Mutating an antibody against a bacterial XRE family regulator

The target, a bacterial transcriptional regulator of the XRE family, has this sequence: MDNKKKLGLKIKELRKRKGLTQEQLAELIDMEQNSISVIESGRNFPTLGTLEKIAQILEVNLSDFFNYDYIDDIETIKASTKDIIRKMDDNQIRQLFKYVKSI

The starting binder is an antibody Fv with these heavy and light chains: VH: QVQLVQSGAEVKKPGSSVKVSCKASGGISRAFNISWVRQAPGQGLEWMGRIYPRYGKTNYAQKFQGRVTITADESTSTAYMELSSLRSEDTAVYYCASLAMHDGDTNIGIDIWGQGTMVTVSS VL: DIQMTQSPSSLSASVGDRVTITCRASQGVNNKLAWYQQKPGKAPKLLIYDASSLHTGVPSRFSGSGSGTDFTFTISSLQPEDIATYYCQQRRATSITFGGGTKVEIK

This is the structural model for those sequences.
Amino acid sequence: MDNKKKLGLKIKELRKRKGLTQEQLAELIDMEQNSISVIESGRNFPTLGTLEKIAQILEVNLSDFFNYDYIDDIETIKASTKDIIRKMDDNQIRQLFKYVKSI
Amino acid sequence: QVQLVQSGAEVKKPGSSVKVSCKASGGISRAFNISWVRQAPGQGLEWMGRIYPRYGKTNYAQKFQGRVTITADESTSTAYMELSSLRSEDTAVYYCASLAMHDGDTNIGIDIWGQGTMVTVSS
Amino acid sequence: DIQMTQSPSSLSASVGDRVTITCRASQGVNNKLAWYQQKPGKAPKLLIYDASSLHTGVPSRFSGSGSGTDFTFTISSLQPEDIATYYCQQRRATSITFGGGTKVEIK
């Protein structure tokens, strides 16, 4: 999934958390609704100025648009989990082991 | 549900200003936007502008740019429309309204109107 | 601003008649077109939004169609309580504009 698509999905997620429709967000930043729809679908990359306006309205930091924590396939989840485990210290590993055994 | 209740009728002289209030039951921030629409006697509807109370953002119709000021006060749950430099042509019923909206993701429409405020401008 | 040309300015029809009102925008408004009903001394009431969607509680004899610049509002069977002035309204542009209105009367 390319970066425009990931960004679009993140903007949509954050917009919905605020209870805003695409039309409402577009009105608040003086854009047409279609422009929001195109950004959220990943067809266009918004300008930095547009992202700043969106961030202000959604009450998030610009960096929150690029926090791609959501995992959409099992192979990506596995790879990310392995990397996280490799970076854990002894105490963290012990805590993880206790949790995993309890599942 | 939001209800919009407006201030009473006013009689004004040319050159003066009028400030009409619009109180939102249940809180002004629950109305995503508040528009002001006027209607002169025997005439059609004319949009003047809007405010997004939660965000403080305003838009004004070009015809009224420079004469109209729309504000909101969350502590009193009230929006205001002030029209300056009044002329006889400004004699009208003034409505506040939260106009209907729709999103491609959801079909949400809100259509709530105040009862109207008659403003008469005469010498 | 987008100019909204509404016709006719008035009409007279019998109970049970089909009534048709048209609205033309000076530039495209996609489906961002609404129809309002206003009775004397009352605030307008939303009937149709997004060109063709019926607002909650509005009788099914009211309908809307069209897109872009040409729109039609229809009352399939006129009732006595439908005596009112009807307005189209575009919300595609930042500045909202209304049509001039159509006064509907019973013969």

Numbering runs sequentially along each chain. The target site is largely helical and rich in charge, with Lys12, Arg15, Lys16 and Lys18 positive and Glu23, Glu27, Asp30, Glu32 and Glu59 negative. Thr21, Gln22, Gln24 and Gln33 offer hydrogen bonds, while Leu28 and Ile57 provide nonpolar surface.

Every structure and outcome here is computed, with nothing measured in a laboratory. Each mutant is built on, and compared with, the best design so far, called the reference.

Is heavy F32W + heavy K57N worth making? Heavy Phe32, in CDR-H1, rests against target Gln24 and Leu28. Heavy Lys57, in CDR-H2, lies along Leu28 and forms a salt bridge with target Asp30.

Probably not, since binding is predicted to fall. The mutant has no reliable modelled placement on the target. Tryptophan may be too bulky, or the shorter, neutral asparagine may miss Asp30, but the two effects cannot be separated.

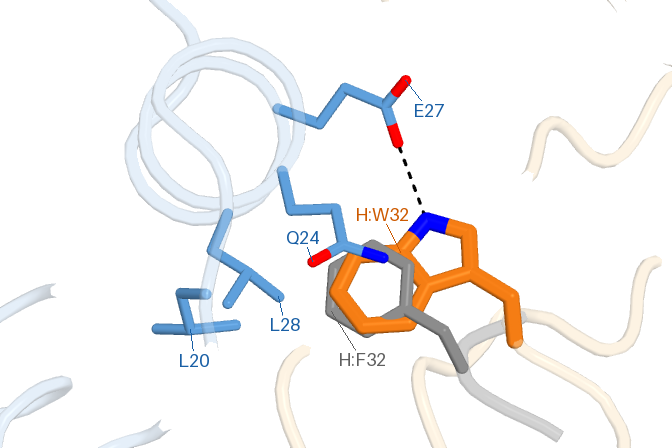
Heavy F32W is shown near target Gln24 and Leu28, with the old side chain gray, the new one orange and target residues blue. In every panel, a dashed line is a polar contact in that particular model; the text goes by what most predictions agree on, which may be fewer bonds.

True or false: heavy R50Y + heavy Y55K binds about as well as the reference? Both positions are in CDR-H2, where Arg50 has no consistent target contact and Tyr55 packs against target Leu28 and Ile57.

False, as the mutant is predicted to bind worse, and its position on the target is uncertain. Putting a charge where a ring covered nonpolar side chains is a plausible cause, although R50Y may contribute.

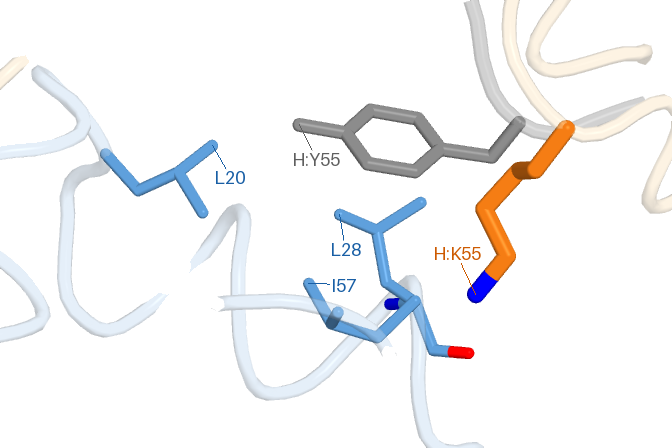
Heavy Y55K is overlaid on the reference pose near target Leu28 and Ile57.

Does light K32V make a better, worse or equivalent binder? Light Lys32, in CDR-L1, donates a hydrogen bond to target Gln33.

An equivalent one is predicted, so the reference stays. Valine only packs against Gln33, and the antibody shifts. Heavy Phe32 leaves Gln24 and Leu28, the backbone of heavy Ala31 hydrogen-bonds to Gln24, and heavy Arg30 pairs with target Glu59 while approaching the like-charged Lys18. These gains and losses may roughly cancel.

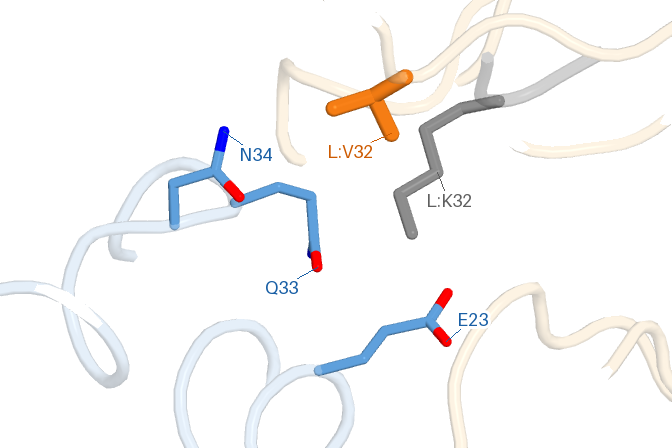
Light K32V is shown with target Glu23, Gln33 and Asn34.

Is heavy F32Y + light K32D likely to harm binding? It alters the heavy-chain ring lying on target Gln24 and Leu28, and the light-chain lysine that bonds to Gln33.

Yes, harm is predicted, and no dependable pose emerges. Since valine is tolerated at light 32, losing lysine seems an insufficient explanation. Aspartate might be repelled by nearby target Glu23, or the added hydroxyl at heavy 32 might fit poorly.

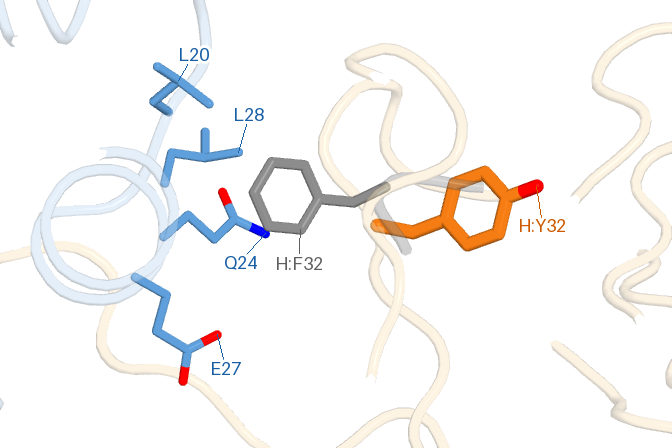
Heavy F32Y is shown near target Gln24, Glu27 and Leu28.

Does light K32Q + light R92Y weaken or strengthen association with the target? Light Lys32 bonds to target Gln33, and light Arg92, in CDR-L3, forms a salt bridge with Glu32.

It is predicted to weaken it, leaving the binding arrangement unresolved. Removing both positive charges beside an acidic stretch may be too costly, or tyrosine may be hard to accommodate.

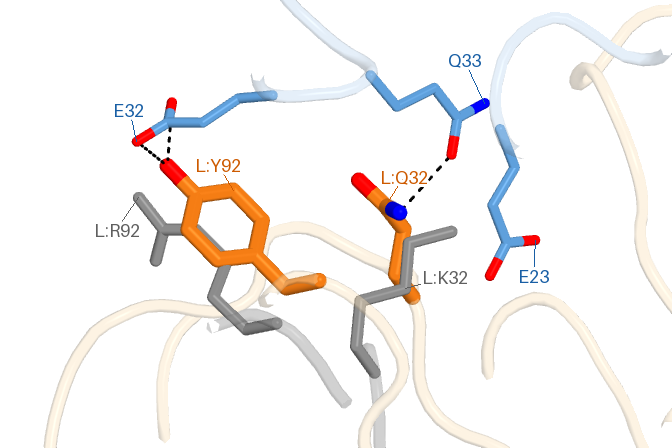
Light K32Q + light R92Y is shown with target Glu23, Glu32 and Gln33.

Does heavy Y52N + heavy T106R strengthen or weaken the complex? Heavy Tyr52, in CDR-H2, hydrogen-bonds to target Glu27 and packs against Glu27 and Leu28. Heavy Thr106, in CDR-H3, only grazes Thr21.

The computed complex is weaker, with no trustworthy pose. Asparagine lacks tyrosine's reach and broad face, which could explain this, but the large new arginine is also a suspect.

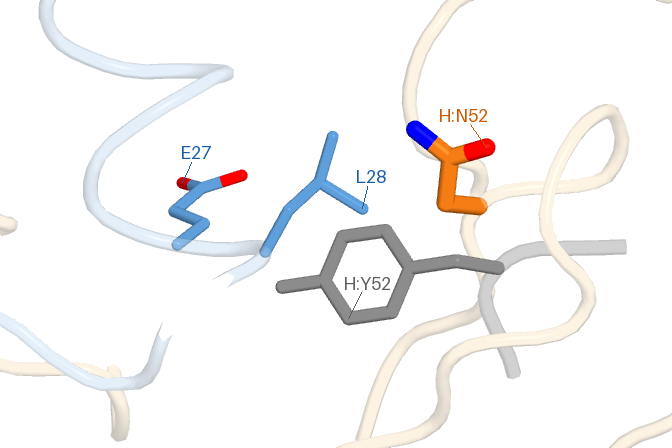
Heavy Y52N is shown beside target Glu27 and Leu28.

Would heavy R54Y + light S95P be worthwhile? Heavy Arg54, in CDR-H2, brushes target Lys18, while light Ser95, in CDR-L3, makes no lasting target contact.

Probably, yes. A large gain in binding is predicted, and this mutant becomes the reference. Tyr54 packs against target Glu59 and hydrogen-bonds to it, while Pro95 stays off the target. Heavy Arg30 now lies against Lys18, despite their like charges, and bonds to its backbone, while heavy Phe32 loses Gln24 and Leu28. Tyrosine plausibly helps by replacing a positive charge near Lys18 with a useful contact, but proline could also help by stiffening its loop.

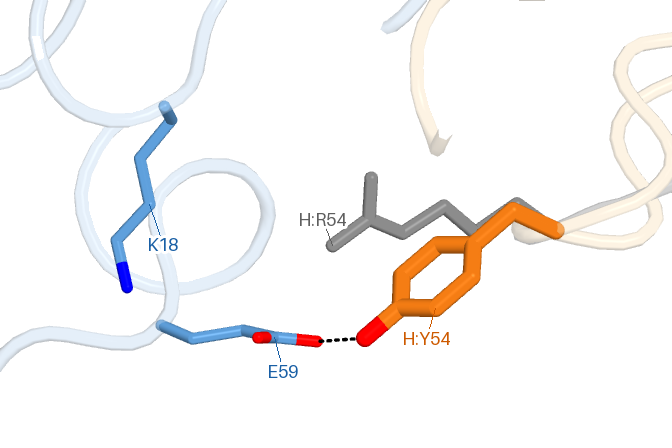
Heavy R54Y is shown with target Lys18 and Glu59.

Is it true that light R92D binds about as well as the reference? It reverses the charge of the arginine paired with target Glu32.

True, the two are predicted to bind about equally, and the reference is unchanged. Asp92 has no stable target contact. Elsewhere, light Lys32 picks up a hydrogen bond to Gln33, and heavy Asp105 loses its salt bridge to target Arg15. The Glu32 bridge appears dispensable, perhaps because water competes for both partners.

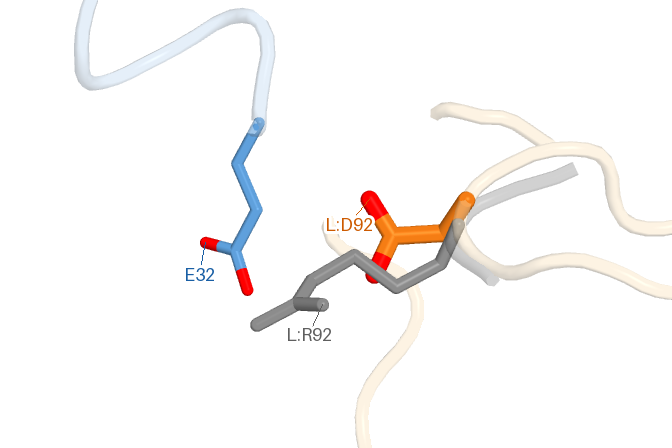
Light R92D is shown near target Glu32.

Is heavy R30P + light I96Y a better, worse or equivalent binder? Heavy Arg30, in CDR-H1, packs against target Lys18 and Leu20, bonds to the Lys18 backbone and pairs with Glu59, but puts its charge near that of Lys18. Light Ile96, in CDR-L3, has no regular target contact.

It is predicted to be better and becomes the reference. Pro30 keeps only the packing on Lys18, Tyr96 adds a hydrogen bond to target Glu27, and light Arg91 loses its salt bridge to Glu23. Relief of charge repulsion, the new tyrosine bond, or both may outweigh the losses.

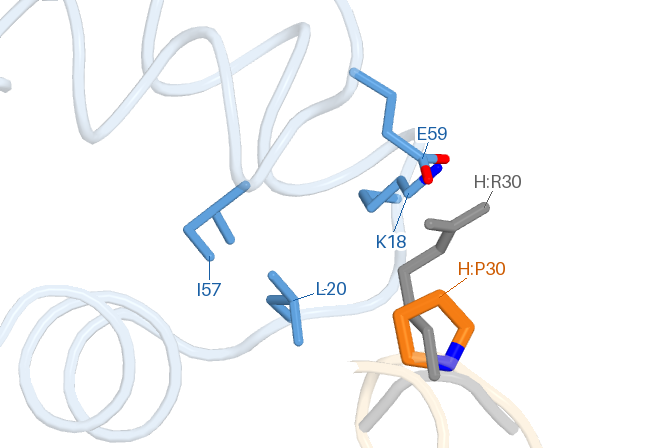
Heavy R30P is shown with target Lys18, Leu20 and Glu59.

Should heavy Y55R + heavy N107K be expected to harm binding? Heavy Tyr55 covers target Leu28 and Ile57 and now also hydrogen-bonds to the Ile57 backbone. Heavy Asn107, in CDR-H3, lightly touches Thr21 and Glu23.

Yes, a large loss is predicted, and the mutant cannot be placed with confidence. As with lysine earlier, a flexible, charged side chain probably substitutes poorly for the ring at 55, though N107K may share the blame.

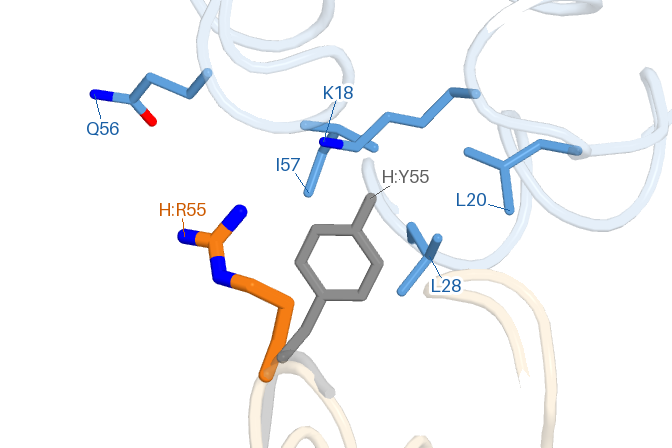
Heavy Y55R is overlaid on the reference pose near target Lys18, Leu28 and Ile57.

Does heavy N107L weaken or strengthen the association? The asparagine it replaces has only glancing contact with target Thr21 and Glu23.

Neither, by prediction, so it is not kept. Leu107 makes no persistent target contact. Heavy Asp103 gains a salt bridge to target Lys16, and the light Arg92 backbone bonds to Gln33. Meanwhile, heavy Arg50 and Tyr52 stop packing on Glu27, and heavy Asp105 loses its bridge to Lys12. Position 107 seems peripheral, with the other changes balancing out.

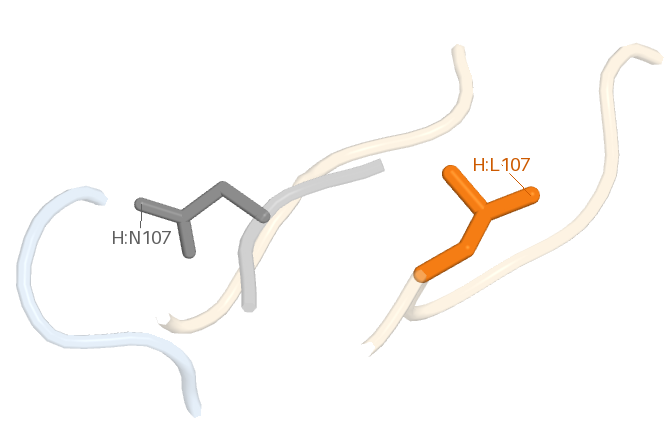
Heavy N107L is shown with the reference overlaid on the mutant's pose and no target residue close enough to draw.

Does heavy D105N strengthen or weaken the complex? Heavy Asp105, in CDR-H3, forms salt bridges with target Lys12, Arg15 and Lys16.

It is predicted to do neither, and the reference stands. Asn105 merely skims Lys16, while the light Arg92 backbone gains a hydrogen bond to Gln33. Salt bridges to flexible surface side chains may be worth little once the cost of shedding water is paid.

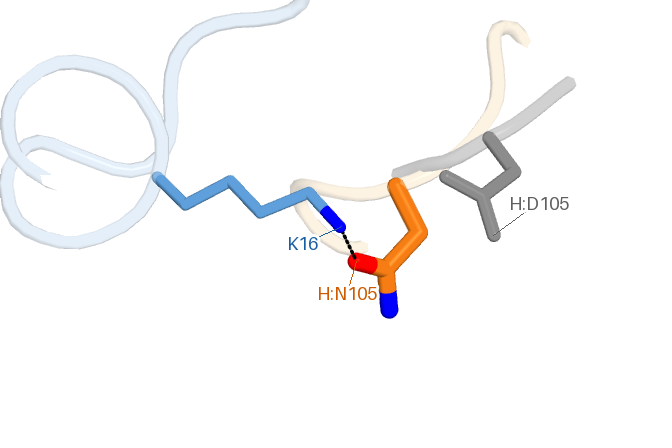
Heavy D105N is shown near target Lys16, with the reference overlaid on the mutant's pose.

Is heavy M101S worth trying? Heavy Met101, in CDR-H3, makes only faint contact with target Thr21 and Gln24.

Probably, yes. Binding is predicted to improve, making this mutant the reference. Ser101 hydrogen-bonds to target Thr21 and Glu23 and packs against Gln24. Heavy Asn59 also bonds to target Asp30, heavy Asp103 settles against Gln22, and light Arg91 regains its bridge to Glu23. A small hydroxyl side chain likely suits this polar spot and lets the loop sit closer.

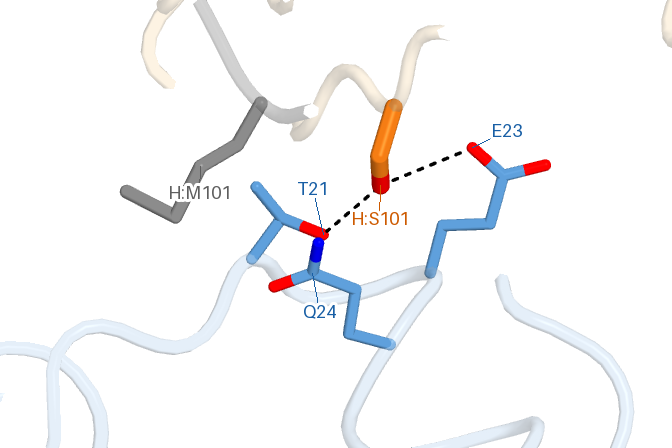
Heavy M101S is shown with target Thr21, Glu23 and Gln24, with the reference overlaid on the mutant's pose.

True or false: heavy Y55M and the reference bind about equally? Heavy Tyr55 still lies across target Leu28 and Ile57 and bonds to the Ile57 backbone.

False, because predicted binding is far worse and no convincing pose remains. This single mutation isolates position 55. Methionine is nonpolar, so that property alone seems insufficient. Like lysine and arginine, it lacks tyrosine's aromatic ring and hydroxyl, either or both of which may matter.

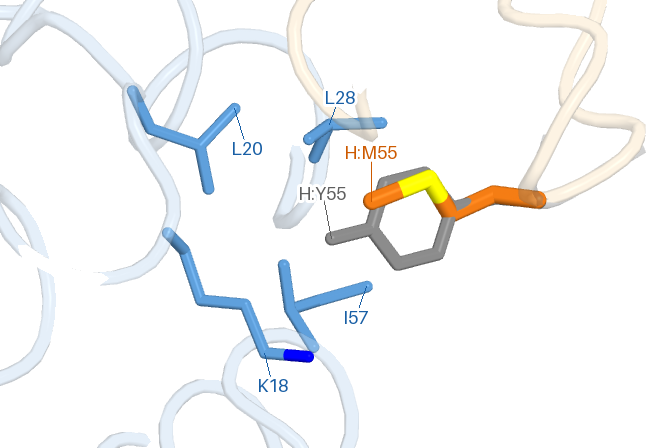
Heavy Y55M is shown near target Leu20, Leu28 and Ile57.

Does heavy G104H + light R92K give a better, worse or equivalent binder? Heavy Gly104, in CDR-H3, just reaches target Gln22 and Gln33. Light Arg92 packs against Glu32 and forms a salt bridge with it.

The prediction is an equivalent binder, so neither mutation is kept. His104 only grazes Gln22, and Lys92 preserves both interactions with Glu32. The interface apparently changes too little to matter.

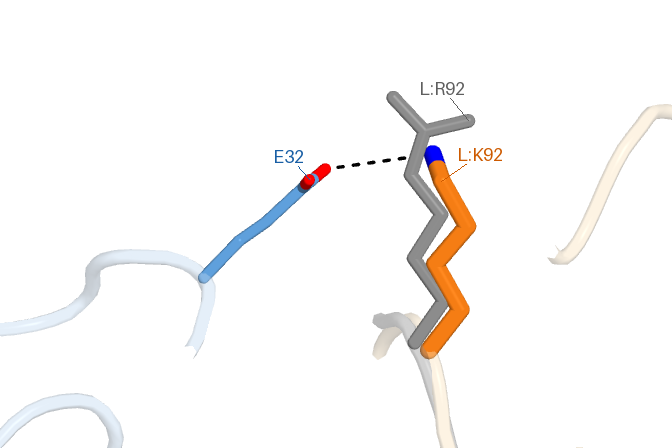
Light R92K is shown beside target Glu32.

The best design overall carries heavy R30P + R54Y + M101S and light S95P + I96Y. It has a confidently modelled interface and is predicted to bind far better than the starting antibody.

Its sequence is: VH: QVQLVQSGAEVKKPGSSVKVSCKASGGISPAFNISWVRQAPGQGLEWMGRIYPYYGKTNYAQKFQGRVTITADESTSTAYMELSSLRSEDTAVYYCASLASHDGDTNIGIDIWGQGTMVTVSS VL: DIQMTQSPSSLSASVGDRVTITCRASQGVNNKLAWYQQKPGKAPKLLIYDASSLHTGVPSRFSGSGSGTDFTFTISSLQPEDIATYYCQQRRATPYTFGGGTKVEIK

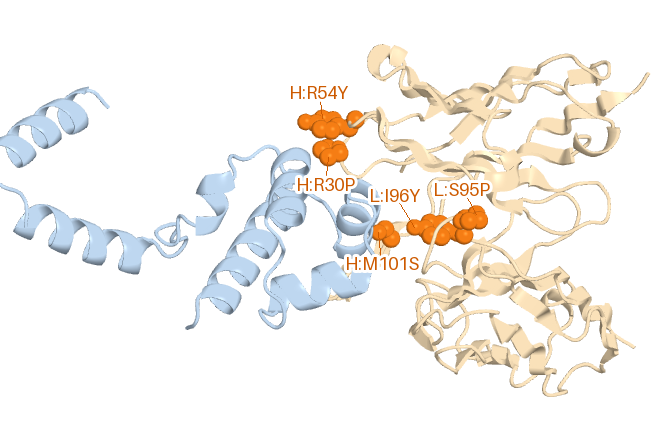
The final complex is shown with the target pale blue, the binder pale orange and the side chains that differ from the start as orange spheres.

What does this target want from a binder? The predictions favor tyrosines around the target's nonpolar patch and neighbouring glutamates. The clearest cases for particular side chains are tyrosine at heavy 55, on Leu28 and Ile57, and a small hydrogen-bonding serine at heavy 101, among Thr21, Glu23 and Gln24. Heavy Tyr52 and light Tyr96 hold Glu27, heavy Tyr54 engages Glu59, and heavy Pro30 gives uncharged packing on Lys18, although these positions were changed only in pairs.

Charged residues complete the modelled interface, including heavy Arg50 at Glu27, heavy Lys57 at Asp30, and light Lys32 and Arg91 at Glu23. The salt bridges of heavy Asp105 and light Arg92 each appear expendable, and heavy 104 and 107 tolerate change without predicted gain.

Above all, the predictions argue against replacing heavy Tyr55 with a flexible side chain, whether charged or nonpolar. More tentatively, they discourage positive charge near target Lys18, enlarging heavy Phe32, shrinking heavy Tyr52, and removing the positive charges at light 32 and 92 together.